Researcher: The target is the C-terminal cupin domain of a type II phosphomannose isomerase from Anthocerotibacteraceae.

Target sequence: MPESEAQEVQKFYGSSTILESGKRYRINRVVLEPGRRIMAQLHYHRSEHWIVVTGTIRVECDEKVVLVHEGQSTFVPRCTRHRVENPGKVPAVVIEVQSGEYLNEEDVVRFPEVGELNPGDNPLSHP

Starting minibinder: MSRIEKVRAELRSYLKKNLGEEDDELIDKAINIAIAVIQARAGFEEISIDRARSIVDVIYEDLRELRARRKAAERS

Folding the sequences together gives this model.
């Protein structure tokens, strides 16, 4: 296999791999380790679909909380505070499809809780 | 036949004939998840079959690994 753009990036919550990038979309494979979460955030210019391949995720979207099981999906609109976590005991593998006119990683507002690591604080995410 | 149904049929043939998978329930699950991803993707009307196969490959590998881990746990 060529050493292409499909490199898995280690994160505090697990890992993320870009599967495909287009002008108005990006598809990621996201692994959430047991008990870990992607801290609460929102995006001004993108929406997200989260489609579960294996395991279960808990998605908090503003005041609505849903469990999304294997084979199911949920939608996160633009400008909507959301948090994605794995409440289970096994890794959750999820496909995230981002859609929008501006998909730069800088389009994020984070809402960390007390003691919660920011993605930039993850020692495995360096450089 | 709609574009989505054409993609479903191509992915089923791919999983069965090219990848040799025989478990229809696993095949159905992989296809359903892949279709959900494809439908969420901007430009789904333009998706090539090769790209659709690439998406299902990733999903299939994850489902196949889970099946293998479950089988190994049953034997221990």
């Amino acid at each position: 296999m060529p050493e292409s753009e499909a490199q898995e990036v280690q994160k505090f919550y697990g890992s993320s791999t870009i599967l495909e990038s287009g002008k108005r979309y990006r598809i990621n494979r996201v692994v959430l380790e047991p008990g870990r979460r992607i801290m609460a955030q929102l995006h001004y210019h993108r929406s997200e679909h989260w489609i579960v391949v294996t395991g279960t995720i808990r998605v908090e979207c503003d005041e609505k909380v849903v469990l999304v099981h294997e084979g199911q999906s949920t939608f996160v609109p633009r400008c909507t505070r959301h948090r994605v976590e794995n409440p289970g005991k096994v890794p959750a593998v999820v496909i995230e499809v981002q859609s929008g006119e501006y998909l730069n990683e800088e389009d994020v507002v984070r809402f960390p809780e007390v003691g919660e690591l920011n993605p930039g604080d993850n020692p495995l995410s360096h450089p | 036949m709609s574009r989505i149904e054409k993609v479903r049929a191509e992915l089923r043939s791919y999983l069965k004939k090219n990848l040799g998978e025989e478990d229809d329930e696993l095949i159905d699950k992989a296809i359903n998840i892949a279709i959900a991803v494809i439908q969420a993707r901007a430009g789904f009307e333009e998706i090539s079959i090769d790209r659709a196969r690439s998406i299902v490959d990733v999903i299939y590998e994850d489902l196949r690994e889970l099946r293998a881990r479950r089988k190994a746990a049953e034997r221990s």

Modeller: All structures and binding effects here are predictions from scoring modelled interfaces, not measurements.

Researcher: What does I55V+L63F+L66F do in the binder's third helix?

Modeller: It is predicted to impair binding severely. Ile55 only grazes the target, while Leu63 and Leu66 rest on target Val53 and Thr54. The rings may be too bulky there, but the mutant has no reliable placement to inspect.

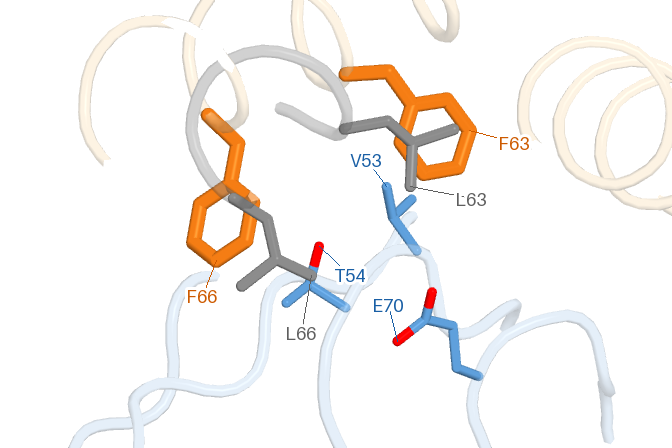
L63F+L66F beside target Val53, Thr54 and Glu70, with old side chains gray, new ones orange and target residues blue. Only one of the repeated predictions is pictured each time, with dashes for its possible hydrogen bonds; only those that persist from model to model count as bonds in the text.

Researcher: And K29M+I55V+I59L?

Modeller: That ranks far lower, with its position on the target uncertain. Methionine cannot keep the salt bridge from second-helix Lys29 to target Glu70, and leucine reshapes the side chain lying against target Val53.

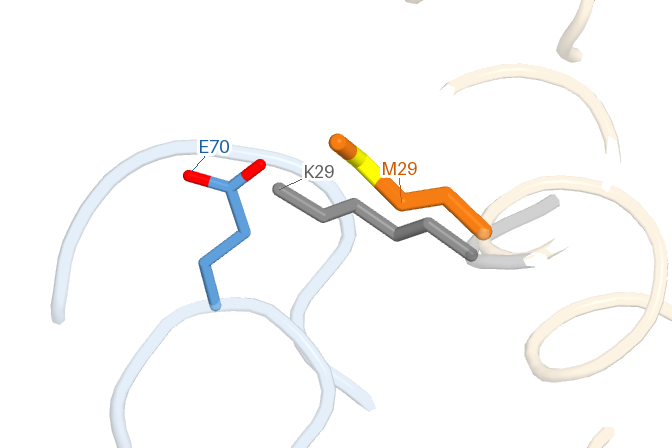
K29M near target Glu70, overlaid on the earlier pose.

Researcher: How about I55V+D62V+L63I+L66R?

Modeller: A much weaker binder is expected, again without a dependable pose. Valine removes the charge that pairs third-helix Asp62 with target Arg29. All these mutants share I55V, though, so its effect cannot be separated from the others.

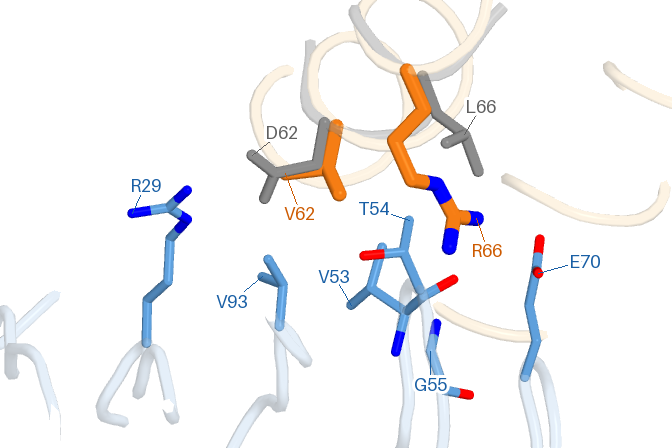
L66R+D62V near target Arg29, Thr54 and Glu70, overlaid on the earlier pose.

Researcher: What happens with D24E+R41A+R51K+L66K?

Modeller: It is predicted to improve binding and becomes the current lead. Lys66 keeps leucine's contact with target Thr54 and adds a salt bridge to Glu70, while binder Asp62 gains packing on target Val93. Second-helix Ala41 still touches target Tyr25 and Ile27, but loses arginine's hydrogen bond to Tyr25. Both 41 and third-helix 51 give up salt bridges to target Glu20, and position 24 stays off the interface. The new charge pair may help, but no replacement is tested alone.

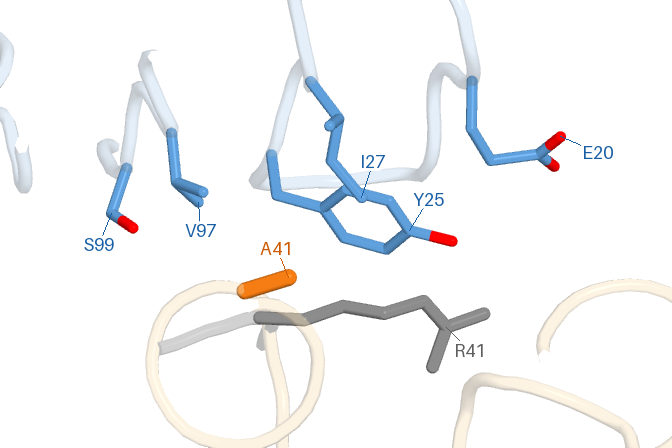
R41A beside target Glu20, Tyr25 and Ile27.

Researcher: Building on that, A40L+K51Y+D62F?

Modeller: It is far inferior by the score, with no trustworthy pose. Second-helix Ala40 sits against target His49 and Val97, its backbone hydrogen-bonded to Ser99, so leucine may not fit. The aromatics replace Lys51, which rests on target Glu20, and Asp62, the partner of target Arg29.

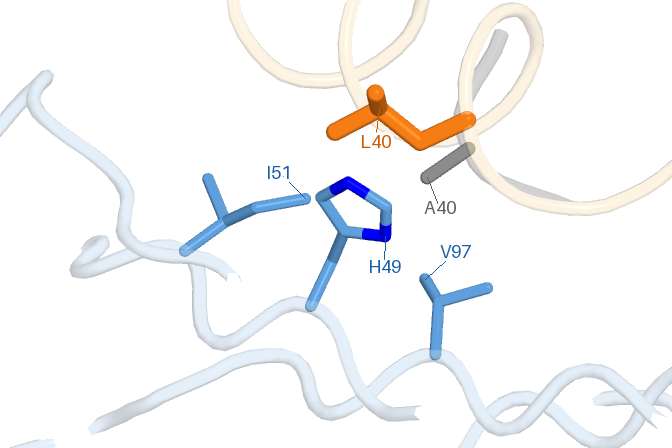
A40L beside target His49, Ile51 and Val97.

Researcher: What about A40T+V58T+I59E?

Modeller: Predicted binding is greatly diminished, and the placement is unresolved. Threonine adds a branch at 40. Third-helix Val58 and Ile59 cover target Leu19 and Val53, and burying polar groups there, especially a charge, is probably costly.

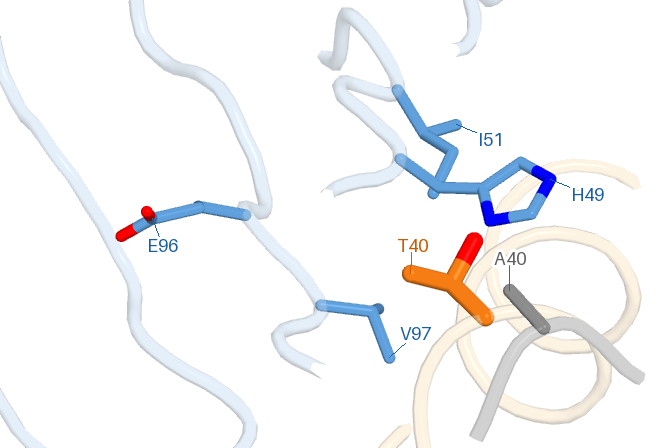
A40T near target His49, Ile51 and Val97, overlaid on the earlier pose.

Researcher: How does I33L+A36G+K66R fare?

Modeller: It ranks lower. In the second helix, Leu33 keeps isoleucine's contacts with target Val53 and Gly71, while Gly36 loses a faint touch on Ile51 and may loosen the helix. Arg66 retains target Thr54 and the Glu70 salt bridge but packs less against Glu70.

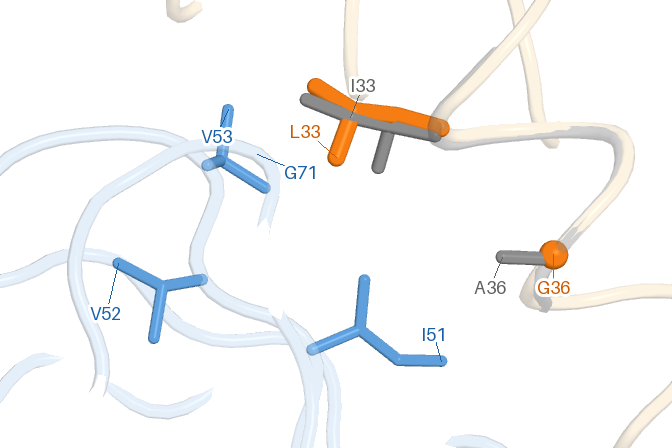
I33L+A36G beside target Ile51, Val53 and Gly71.

Researcher: And I33V+E46M+K51H?

Modeller: This mutant is expected to be a far weaker binder. The shorter Val33 touches target Ile51 instead of Val53 and Gly71, which suggests reach matters. Loop residue Met46 loses a marginal contact with target Tyr25, while His51 stays on target Glu20.

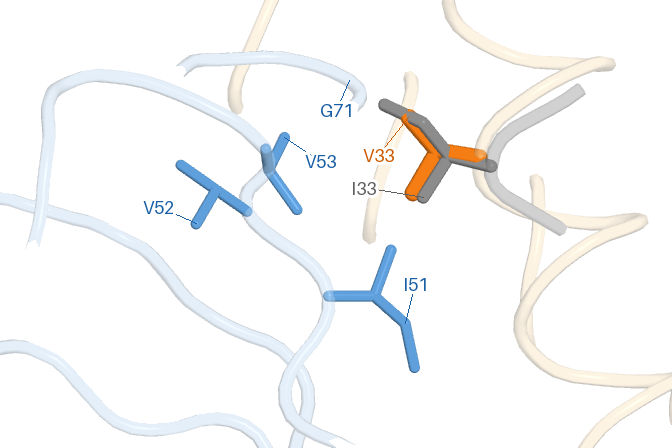
I33V beside target Ile51, Val53 and Gly71.

Researcher: What does A40L+A41M+I59L give?

Modeller: It ranks far below the current lead, without a credible pose. Enlarging both alanines may hold the second helix away from target His49, Val97, Tyr25 and Ile27. Leu59 also alters the side chain facing target Val53.

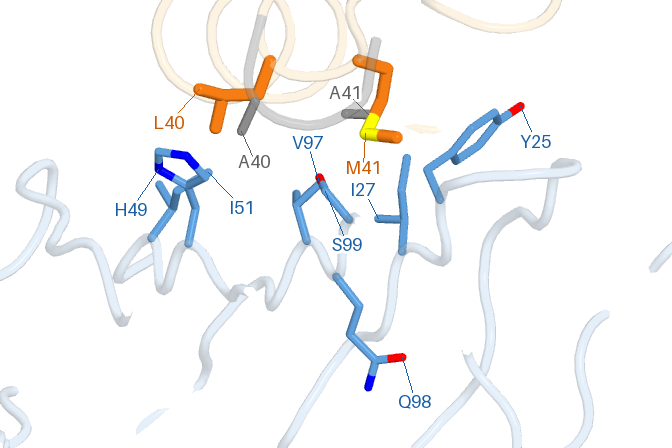
A40L+A41M beside target Tyr25, Ile27, His49 and Val97.

Researcher: And I55F+I59V+L63H?

Modeller: The prediction is sharply impaired binding. Phe55 gains packing on target Glu20 and Ile27, and Val59 stays on Val53. His63 trades leucine's packing on Val53 for a hydrogen bond to its backbone. Binder Ala41 and Asp62 lose target Ile27 and Val93 respectively, so the new contacts may come at the expense of overall fit.

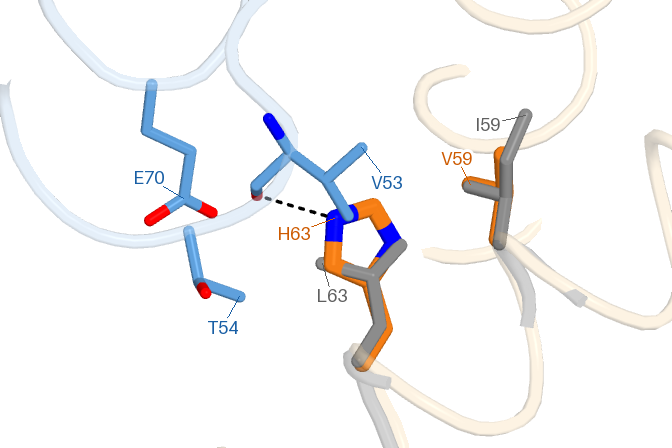
L63H+I59V beside target Val53, Thr54 and Glu70.

Researcher: How about K29A+E46Q+D57N+V58N?

Modeller: By the score, it is inferior. Ala29 loses the salt bridge to target Glu70, and Asn58 sets a polar amide against target Leu19; either could hurt. Gln46 no longer brushes target Tyr25, and third-helix 57 has no lasting contact before or after.

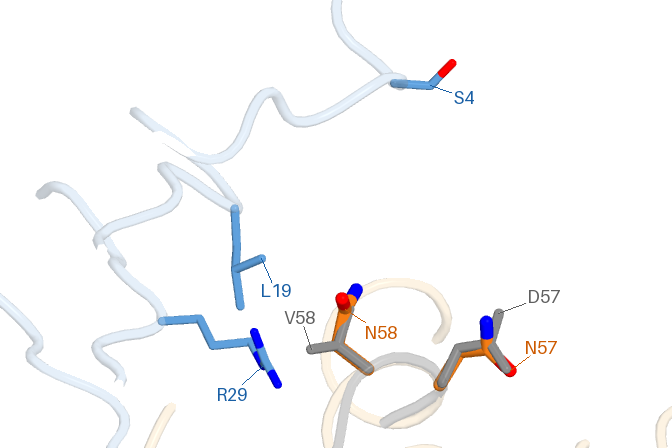
V58N+D57N near target Ser4, Leu19 and Arg29.

Researcher: What of K51H+D57L+I59W?

Modeller: It is predicted to diminish binding greatly, and no pose is convincing. Tryptophan may overfill the space Ile59 occupies against target Val53. His51 replaces the lysine on target Glu20, while Asp57 has no steady contact to lose.

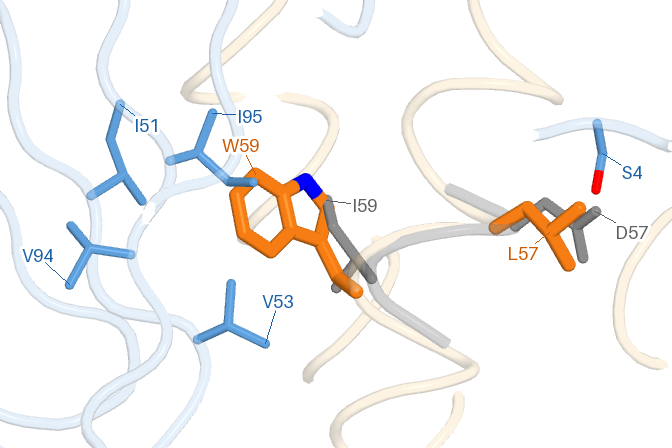
I59W+D57L near target Ser4, Val53 and Ile95, overlaid on the earlier pose.

Researcher: And A40L+K51A+D57Y?

Modeller: That ranks much lower. Leu40 keeps target His49 but exchanges Val97 for Ile51 and loses the backbone hydrogen bond to Ser99. Binder Ile33 leaves target Gly71 as Ile59 reaches Ile95, suggesting a shifted fit. Ala51 still touches target Glu20, and Tyr57 picks up target Pro2.

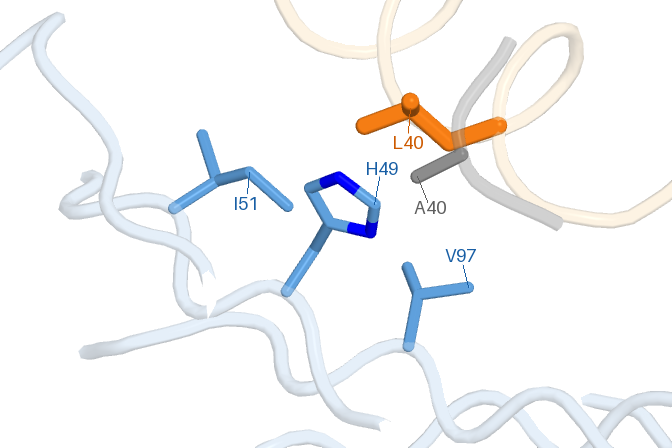
A40L beside target His49, Ile51 and Val97.

Researcher: What happens with A41K+E46G+D62Y?

Modeller: Far weaker binding is expected, with the placement in doubt. Tyrosine removes the charge paired with target Arg29, lysine lengthens the side chain facing target Tyr25 and Ile27, and glycine may loosen the loop. Size alone at 41 is a poor explanation, since the starting arginine fits.

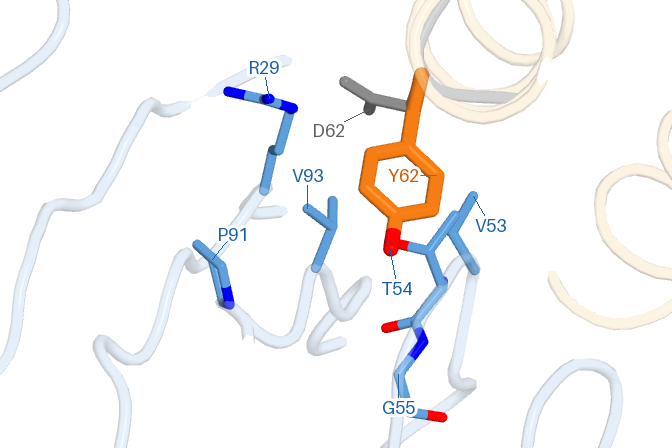
D62Y near target Arg29 and Val93, overlaid on the earlier pose.

Researcher: And A42Q+I59F+L63V+K66R?

Modeller: It is markedly inferior by the score and lacks a reliable pose. Loop residue Ala42 touches target Tyr25, and glutamine needs more room. Phe59 and Val63 reshape the surface meeting target Val53, perhaps spoiling the fit, although Arg66 keeps the charge facing Glu70.

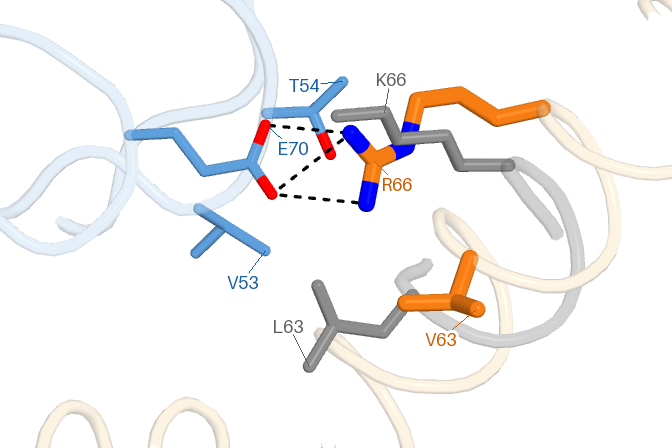
K66R+L63V beside target Val53, Thr54 and Glu70.

Researcher: What does V37A+S48T+D57R do?

Modeller: It is predicted to boost binding and becomes the current lead. Second-helix Val37 packs against target Ile27, Ile51 and Ile95, whereas alanine only skims them and Val97. However, binder Ile33 gains target Ile51, and Ile59 gains Ile95, so the smaller residue may let its neighbours settle in. Neither loop position 48 nor position 57 contacts the target steadily, before or after, but they could still contribute.

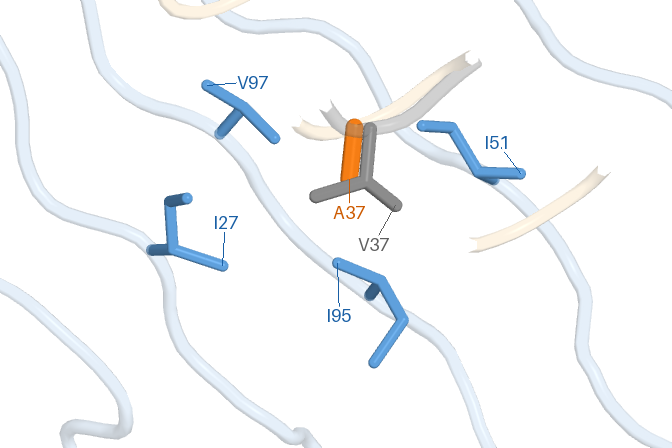
V37A beside target Ile27, Ile51, Ile95 and Val97.

Researcher: Which design is best overall?

Modeller: That last mutant, D24E+V37A+R41A+S48T+R51K+D57R+L66K relative to the start. It ranks higher than the starting design, and its interface is confidently predicted.

Final sequence: MSRIEKVRAELRSYLKKNLGEEDEELIDKAINIAIAAIQAAAGFEEITIDKARSIVRVIYEDLREKRARRKAAERS

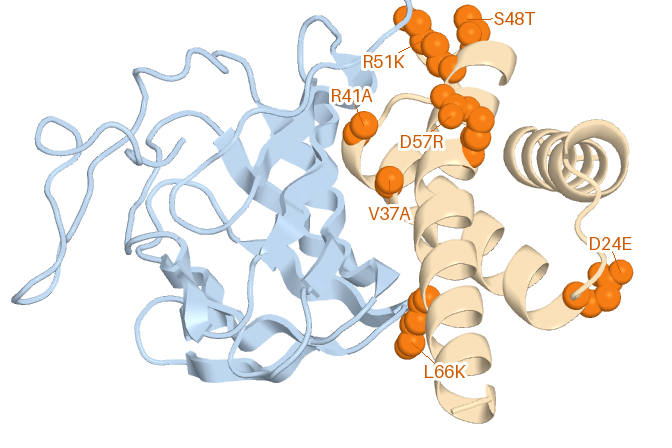
The final complex, with the target pale blue, the binder pale orange and side chains differing from the start as orange spheres.

Researcher: What does this target want from a binder?

Modeller: The predictions favor aliphatic side chains on its hydrophobic strands: binder Ile33, Ile59 and Leu63 around target Val53, and Val58 on target Leu19. They favor a small residue at 40, against target His49 and Val97 with its backbone bonded to Ser99, and accommodate alanine at 37 and 41. Complementary charges flank this patch, with binder Lys29 and Lys66 on target Glu70 and binder Asp62 on target Arg29. Salt bridges to target Glu20 appear dispensable.

They argue against enlarging 40, putting aromatic or polar residues at 59 or 63, and removing the charge at 29 or 62. Because the replacements always come in groups, each preference remains an inference.